# Minibinder variants against FlbT

The target is the probable flagellum biosynthesis repressor protein FlbT.

Target sequence: MTPNGKPAIRLSLRAGERIFINGAVLRADRKVSLELLNDATFLLENHVLQPEDTTTPLRQLYFAAQMMLIEPAMREQAHSTFAQMLKGMFSTFKDAEILNALKLVDELVHNGRIFEALKTIRAQYPREAELMGLESPVLPVAATRKSAEANP

Starting minibinder: SSLLEELAEEVEEFFKKKVENGKKEGKSKETIITYHLAYLELAFYFAQLNALKGKKDKESKKEKEKLKKQVEKVMKEEGMEEFFEFVDKVVKEV

The two are predicted to dock like this:
Amino acid sequence: MTPNGKPAIRLSLRAGERIFINGAVLRADRKVSLELLNDATFLLENHVLQPEDTTTPLRQLYFAAQMMLIEPAMREQAHSTFAQMLKGMFSTFKDAEILNALKLVDELVHNGRIFEALKTIRAQYPREAELMGLESPVLPVAATRKSAEANP
Amino acid sequence: SSLLEELAEEVEEFFKKKVENGKKEGKSKETIITYHLAYLELAFYFAQLNALKGKKDKESKKEKEKLKKQVEKVMKEEGMEEFFEFVDKVVKEV
């Protein structure tokens, strides 16, 4: 489908659904299929984490990182929040697998590769869940936010 | 510590109300997102303080004081100066 014969990435959007691409925010006014004819950084609306879903430290980090992509006016503040959260996570996580992933996330964000950073964070959700299930002593304050977001 | 947990709960409630009031006042979506980002930043500072709980060496005390200043900076930006005395008590207990 591309001029060079390479497979195009096809995107399908429902009516009213948004896509975030290279800092632009587009909304489909009807169901549409699109082809990406070259590489582009994008995030579909169904991969956007909502505030009420920020129930774990990694999901909270994901939320700050995604705001760098989906709210251009917020990029500087989102980056500042992300940087502080990352520092906190280096201070609180002890698991080598998560720490190595966070080092990669830091590099990716520094190089402007936010979409790849989001994927790297998401990949660690199962490991985070495993650690939280294995150790249930007094959780970090970030974990206690869970009760606040679930209630009341 | 129980004081740290109490502070975290009060900060959470403050931001819940700030978001509710902001929506009623017609604040922009961007402004509402700033409230959530500020809350997340504070929550991570509280997590760092919790990790230092009970540590009494000079470097840990220096880090607690650094975190206190970071918390107060965010709180000042968000109009939460009434929390400063509570933050001081929490840091001393930790």

Everything said here about structures and binding comes from computational prediction, not from measurement.

## The binder's second helix

What does A47Q do at a spot where the binder's small Ala47 only grazes target Thr92?

Prediction: The variant is predicted to bind worse than the starting design and is set aside. It has no reliable placement on the target, so we can only infer that a polar amide suits this spot poorly.

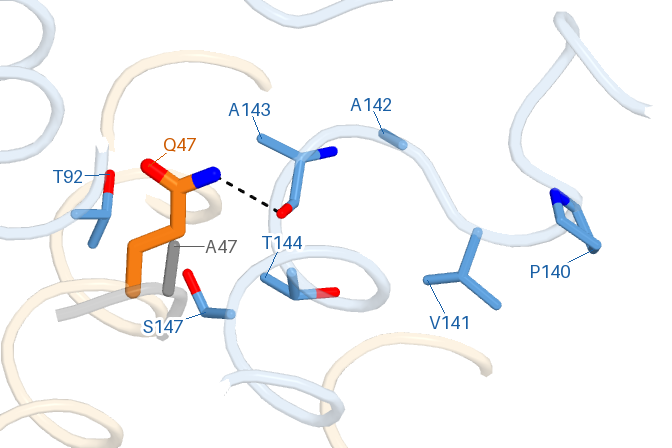
A47Q near target Thr92, Pro140 and Val141, with the old side chain in gray, the new one in orange and target residues in blue. Dashes in these pictures mark polar contacts in a single prediction; the text counts only contacts that most of the models share.

Binder Leu37 nestles among target Phe63, Ala64, Gln77, Ala78 and Thr81. How does its isomer fare in L37I?

Prediction: Far worse binding is expected, and Leu37 stays. No dependable bound arrangement emerges. Isoleucine is just as hydrophobic but branches closer to the backbone, which suggests that this pocket selects for shape.

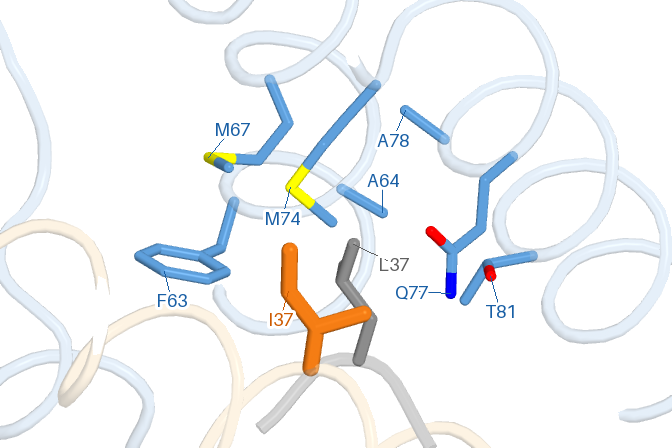
L37I among target Phe63, Ala64, Gln77, Ala78 and Thr81.

## The binder's first helix

What follows from K16Q, given that binder Lys16 has no lasting contact with the target?

Prediction: Binding is predicted to be about the same, and the mutation is not kept. Gln16 finds no steady partner either, so the charge here probably matters little to the interface.

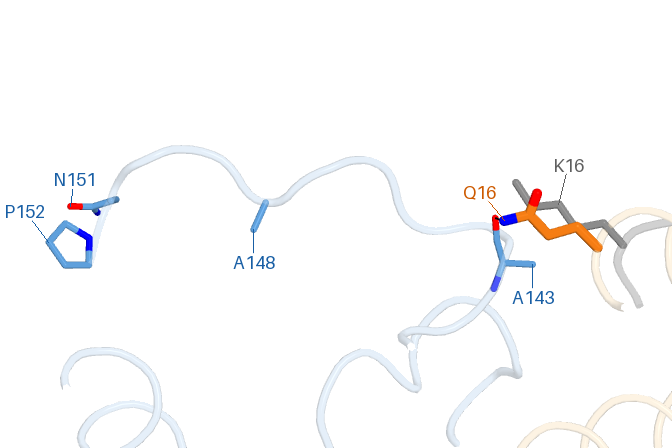
K16Q with target Ala143, Ala148, Asn151 and Pro152.

Binder Leu4 brushes target Val141. What if L4K puts a charge there?

Prediction: The variant should bind about as well as the starting design, which remains the best so far. Lys4 makes no persistent target contact, and the binder's modelled position shifts. The light touch on Val141 apparently contributes little.

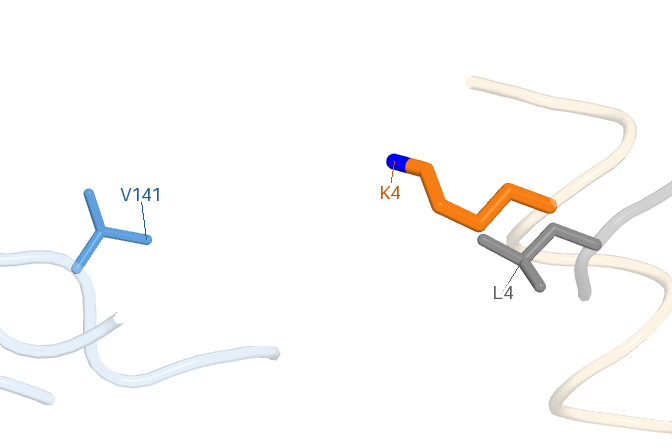
L4K beside target Val141.

## Along the second helix's contact face

The ring of binder His36 rests against target Pro51 and Phe63. What happens with H36Q?

Prediction: Computed binding is essentially unchanged, and His36 is retained. Gln36 lies against the same residues, while binder Thr34 gains a hydrogen bond to target Gln77. A polar side chain of similar reach seems able to stand in for the ring.

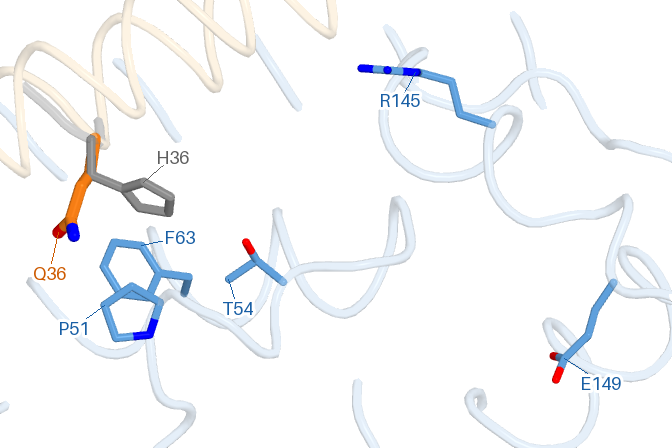
H36Q with target Pro51, Thr54 and Phe63.

Return to binder Ala47 and its faint contact with target Thr92. How does A47M compare?

Prediction: This variant is predicted to bind better and becomes the best design so far. Met47 reaches target Met89, Thr92, Leu139 and Pro140. Glutamine is also long and flexible, so the likely advantage is length combined with a nonpolar character that matches this largely hydrophobic patch.

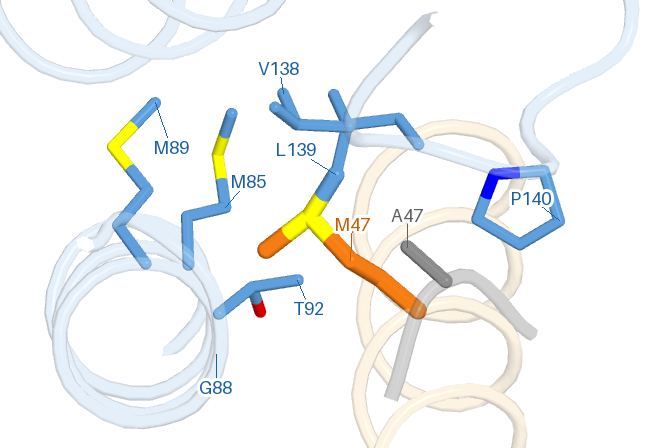
A47M among target Met89, Thr92, Leu139 and Pro140.

With Met47 carried forward, what does H36S do where binder His36 meets target Pro51 and Phe63?

Prediction: The serine variant is predicted to bind far worse, so histidine remains. The binder cannot be placed with confidence. Since glutamine is tolerated, serine is plausibly too short to cover the proline and phenylalanine rings.

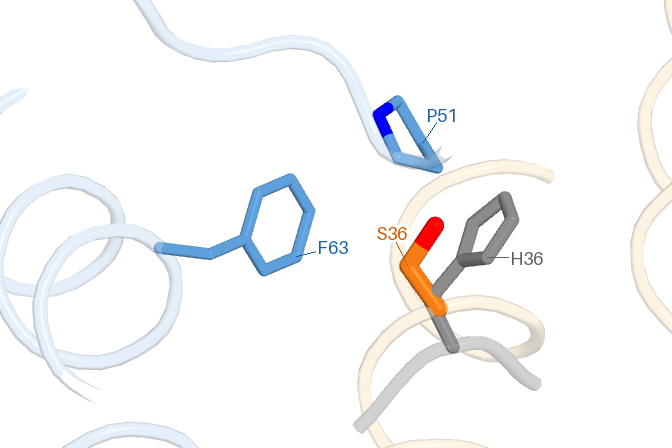
H36S next to target Pro51 and Phe63.

Binder Glu30 leans on target Met74 and sits near Glu71, a target residue of the same charge. What would you expect of E30F?

Prediction: Binding is computed to be far worse, and Glu30 is kept. The complex has no trustworthy arrangement, and the original contacts do not explain why. Removing an apparent repulsion is no guarantee of a gain when size and polarity change too.

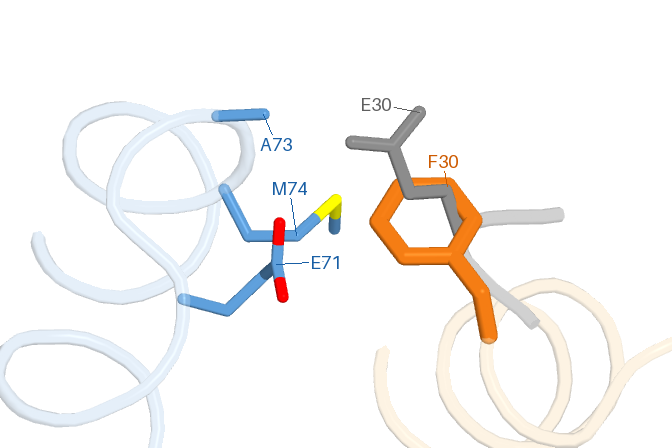
E30F with target Glu71, Ala73 and Met74.

What about L37N, which puts an amide where binder Leu37 fits between target Phe63, Ala64, Gln77, Ala78 and Thr81?

Prediction: It is expected to bind far worse and is dropped. No convincing docked structure results. Asparagine branches at the same point as leucine, but burying its amide in a mostly nonpolar pocket would probably sacrifice hydrogen bonds to water without replacing them.

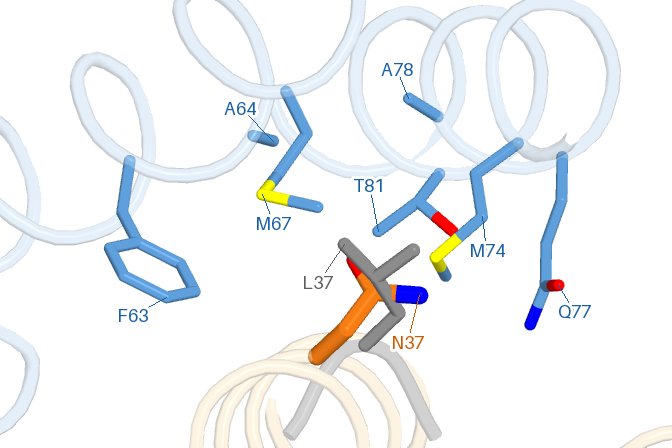
L37N surrounded by target Phe63, Ala64, Ala78 and Thr81.

In the best design so far, binder Thr34 only skims target Met74 and Gln77. What is the effect of T34L?

Prediction: There is little change in predicted binding, and Thr34 stays. Leu34 sits more fully against both residues. Elsewhere, binder His36 gains a hydrogen bond to target Thr54, while binder Leu37 loses touch with target Gln77. These changes may offset one another.

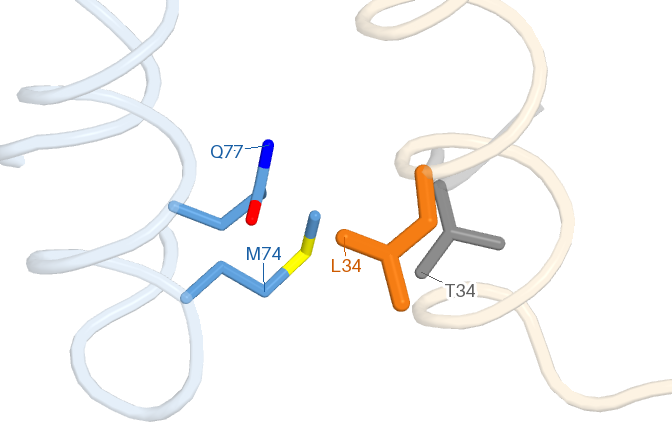
T34L beside target Met74 and Gln77.

How does the target's pocket of Phe63, Ala64, Gln77, Ala78 and Thr81 respond when L37E replaces binder Leu37 with an acid?

Prediction: The variant is predicted to bind far worse, leaving leucine in place. Its position on the target is uncertain. The likely cost is burying a negative charge with no positive partner among the pocket's residues.

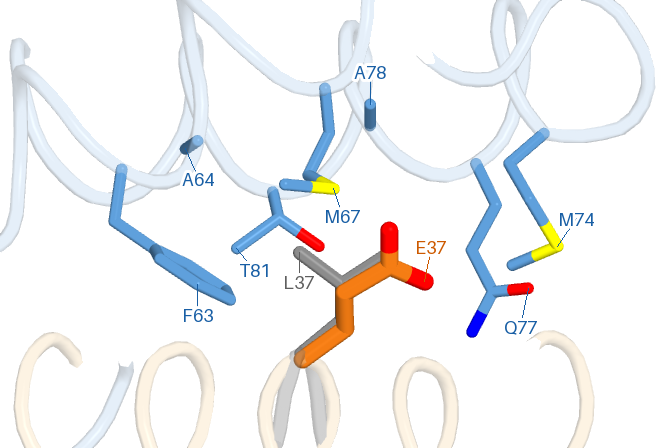
L37E, with the variant laid onto the earlier design's pose, among target Phe63, Ala64, Ala78 and Thr81.

Binder Ile33 lies against target Met67, Glu71 and Met74. What does I33K make of this mixed surface?

Prediction: Worse binding is predicted, so Ile33 is retained. Lys33 keeps the Met67 contact and forms a salt bridge with Glu71, but leaves Met74, and binder Lys29 loses its own bridge to Glu71. The mutation seems to trade one ion pair for another while giving up hydrophobic contact.

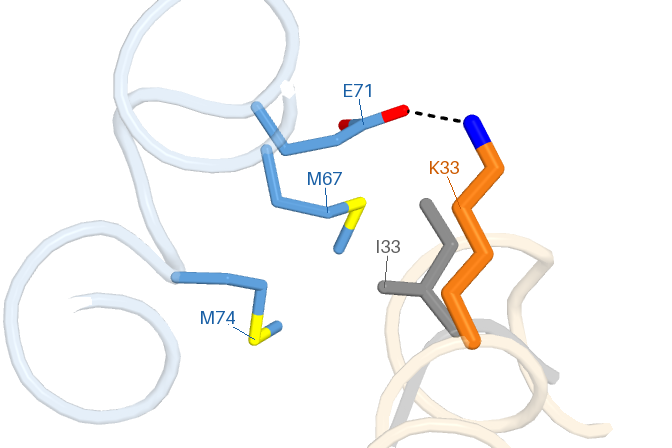
I33K with target Met67, Glu71 and Met74.

## The target surfaces around Met85 and Met67

Binder Tyr45 rests on target Gln84. What happens when Y45V puts a smaller side chain there?

Prediction: Binding is expected to stay about level, and the mutation is not carried forward. Val45 has no stable contact with the target, which suggests that the ring's contact with Gln84 is dispensable.

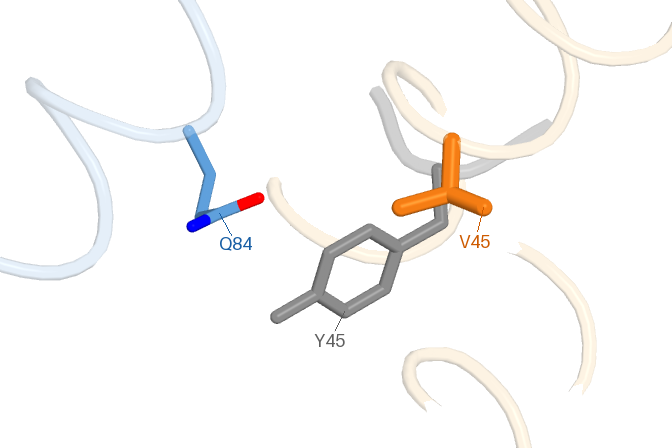
Y45V beside target Gln84.

Binder Phe44 is surrounded by target Pro57, Gln60, Met85 and Met89. How does a polar ring fare in F44H?

Prediction: The variant is predicted to bind far better and, with Met47, becomes the best design so far. His44 keeps those neighbours and adds a hydrogen bond to Gln60. Binder Lys29, Asn50 and Ala51 also settle against target Glu71, Leu139 and Thr92, respectively. A smaller side chain that can hydrogen bond may let the whole helix seat more comfortably.

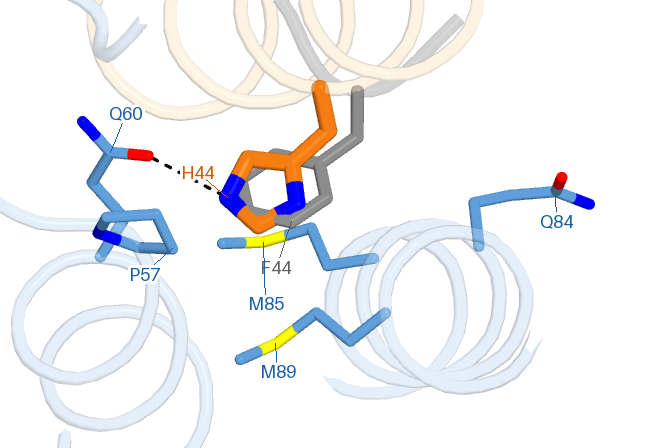
F44H among target Pro57, Gln60, Met85 and Met89.

On this new background, what does I33S do where binder Ile33 spans target Met67, Glu71 and Met74?

Prediction: Computed binding is far worse, and isoleucine stays. Ser33 touches only Met67, and binder Lys29 loses both its close contact and its salt bridge with target Glu71. Binder His36 does gain a hydrogen bond to the backbone of target Pro51. Together with the lysine variant, this points to a need for nonpolar bulk reaching both methionines.

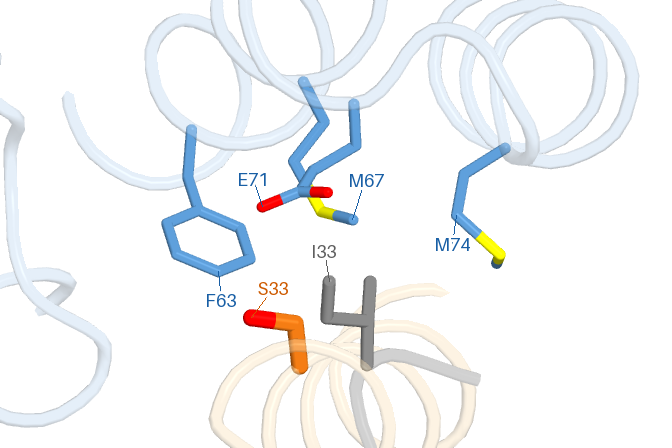
I33S with target Phe63, Met67, Glu71 and Met74.

Binder His44 touches target Pro57, Met85 and Met89 and hydrogen bonds to target Gln60. Where does H44L lead?

Prediction: Leucine is predicted to make the design bind far worse and is not adopted. The binder shifts, leaving Leu44 against target Met85 and Gly88. Binder Met47, Asn50 and Ala51 lose their respective contacts with target Met89, Leu139 and Thr92. Despite the nearby methionines, this position appears to favor a hydrogen bond, which neither the leucine nor the phenylalanine side chain can supply.

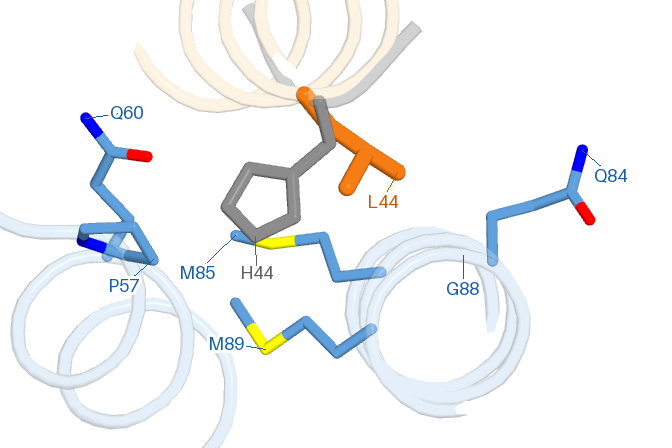
H44L near target Pro57, Gln60, Met85 and Gly88.

And H44N, which places a short amide where binder His44 meets target Pro57, Gln60, Met85 and Met89?

Prediction: Better binding is predicted, making this the best design so far. Asn44 gives up histidine's other contacts but sits against Met85 and hydrogen bonds to its backbone. Binder His36 gains a hydrogen bond to the backbone of target Pro51. Meanwhile, binder Glu41, Asn50 and Ala51 part from target Gln84, Leu139 and Thr92, respectively. Well-placed hydrogen bonds may matter more here than the breadth of contact.

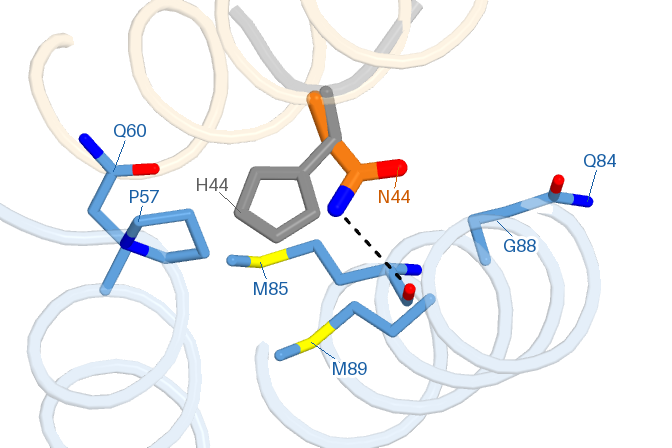
H44N with target Gln60, Met85, Gly88 and Met89.

With Asn44 in place, binder Tyr45 only just reaches target Gln84. What comes of removing its hydroxyl in Y45F?

Prediction: The variant is expected to bind about equally well, and Tyr45 is kept. Phe45 lies against Gln84 and binder Leu37 regains contact with target Gln77, while binder His36 loses its hydrogen bonds to target Thr54 and the Pro51 backbone. These changes may balance, and, as with valine, the side chain at position 45 seems to matter little.

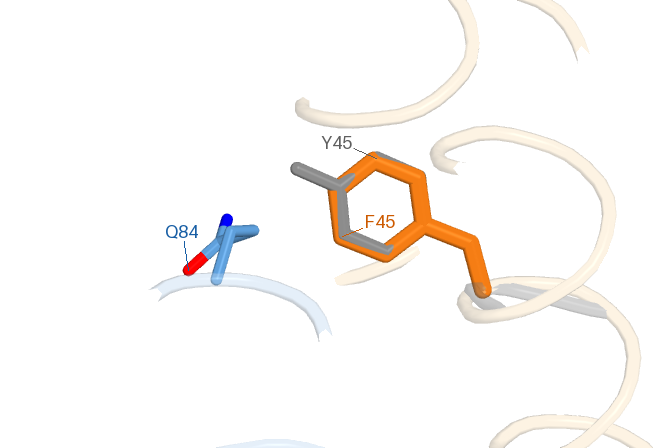
Y45F beside target Gln84, with the old binder laid onto the new pose.

## The whole interface

The best design overall carries A47M and F44N, the latter reached by way of histidine. It is predicted to bind far better than the starting design, and its interface is modelled with confidence.

Final sequence: SSLLEELAEEVEEFFKKKVENGKKEGKSKETIITYHLAYLELANYFMQLNALKGKKDKESKKEKEKLKKQVEKVMKEEGMEEFFEFVDKVVKEV

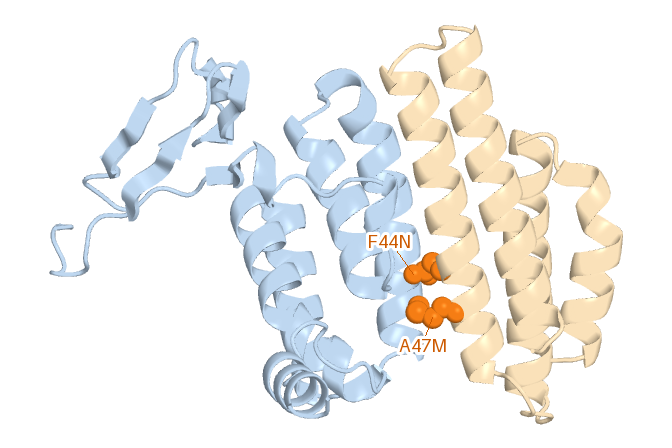
The whole final complex, with the target in pale blue, the binder in pale orange and the side chains that differ from the start as orange spheres.

What, then, does FlbT want from a binder? The predictions favor an interface carried by the binder's second helix. At its centre they favor leucine at position 37, in the pocket formed by target Phe63, Ala64, Ala78 and Thr81. Toward one end, hydrophobic Ile33 covers target Met67 and Met74, beside the salt bridge from binder Lys29 to target Glu71. Toward the other, long, nonpolar Met47 reaches target Pro57, Met89 and Thr92. Binder Leu40 and Gln48 also touch the target, though no variant tests them.

Between these nonpolar contacts, the predictions favor polar side chains of suitable length. Binder position 44 does best with a compact hydrogen-bonding residue, asparagine ahead of histidine, and position 36 appears to need the reach of histidine or glutamine. Binder positions 4, 16, 34 and 45 tolerate the mutations tried.

The predictions argue against isoleucine or a polar residue at binder position 37, lysine or serine at 33, serine at 36, phenylalanine at 30, glutamine at 47 and a purely hydrophobic side chain at 44.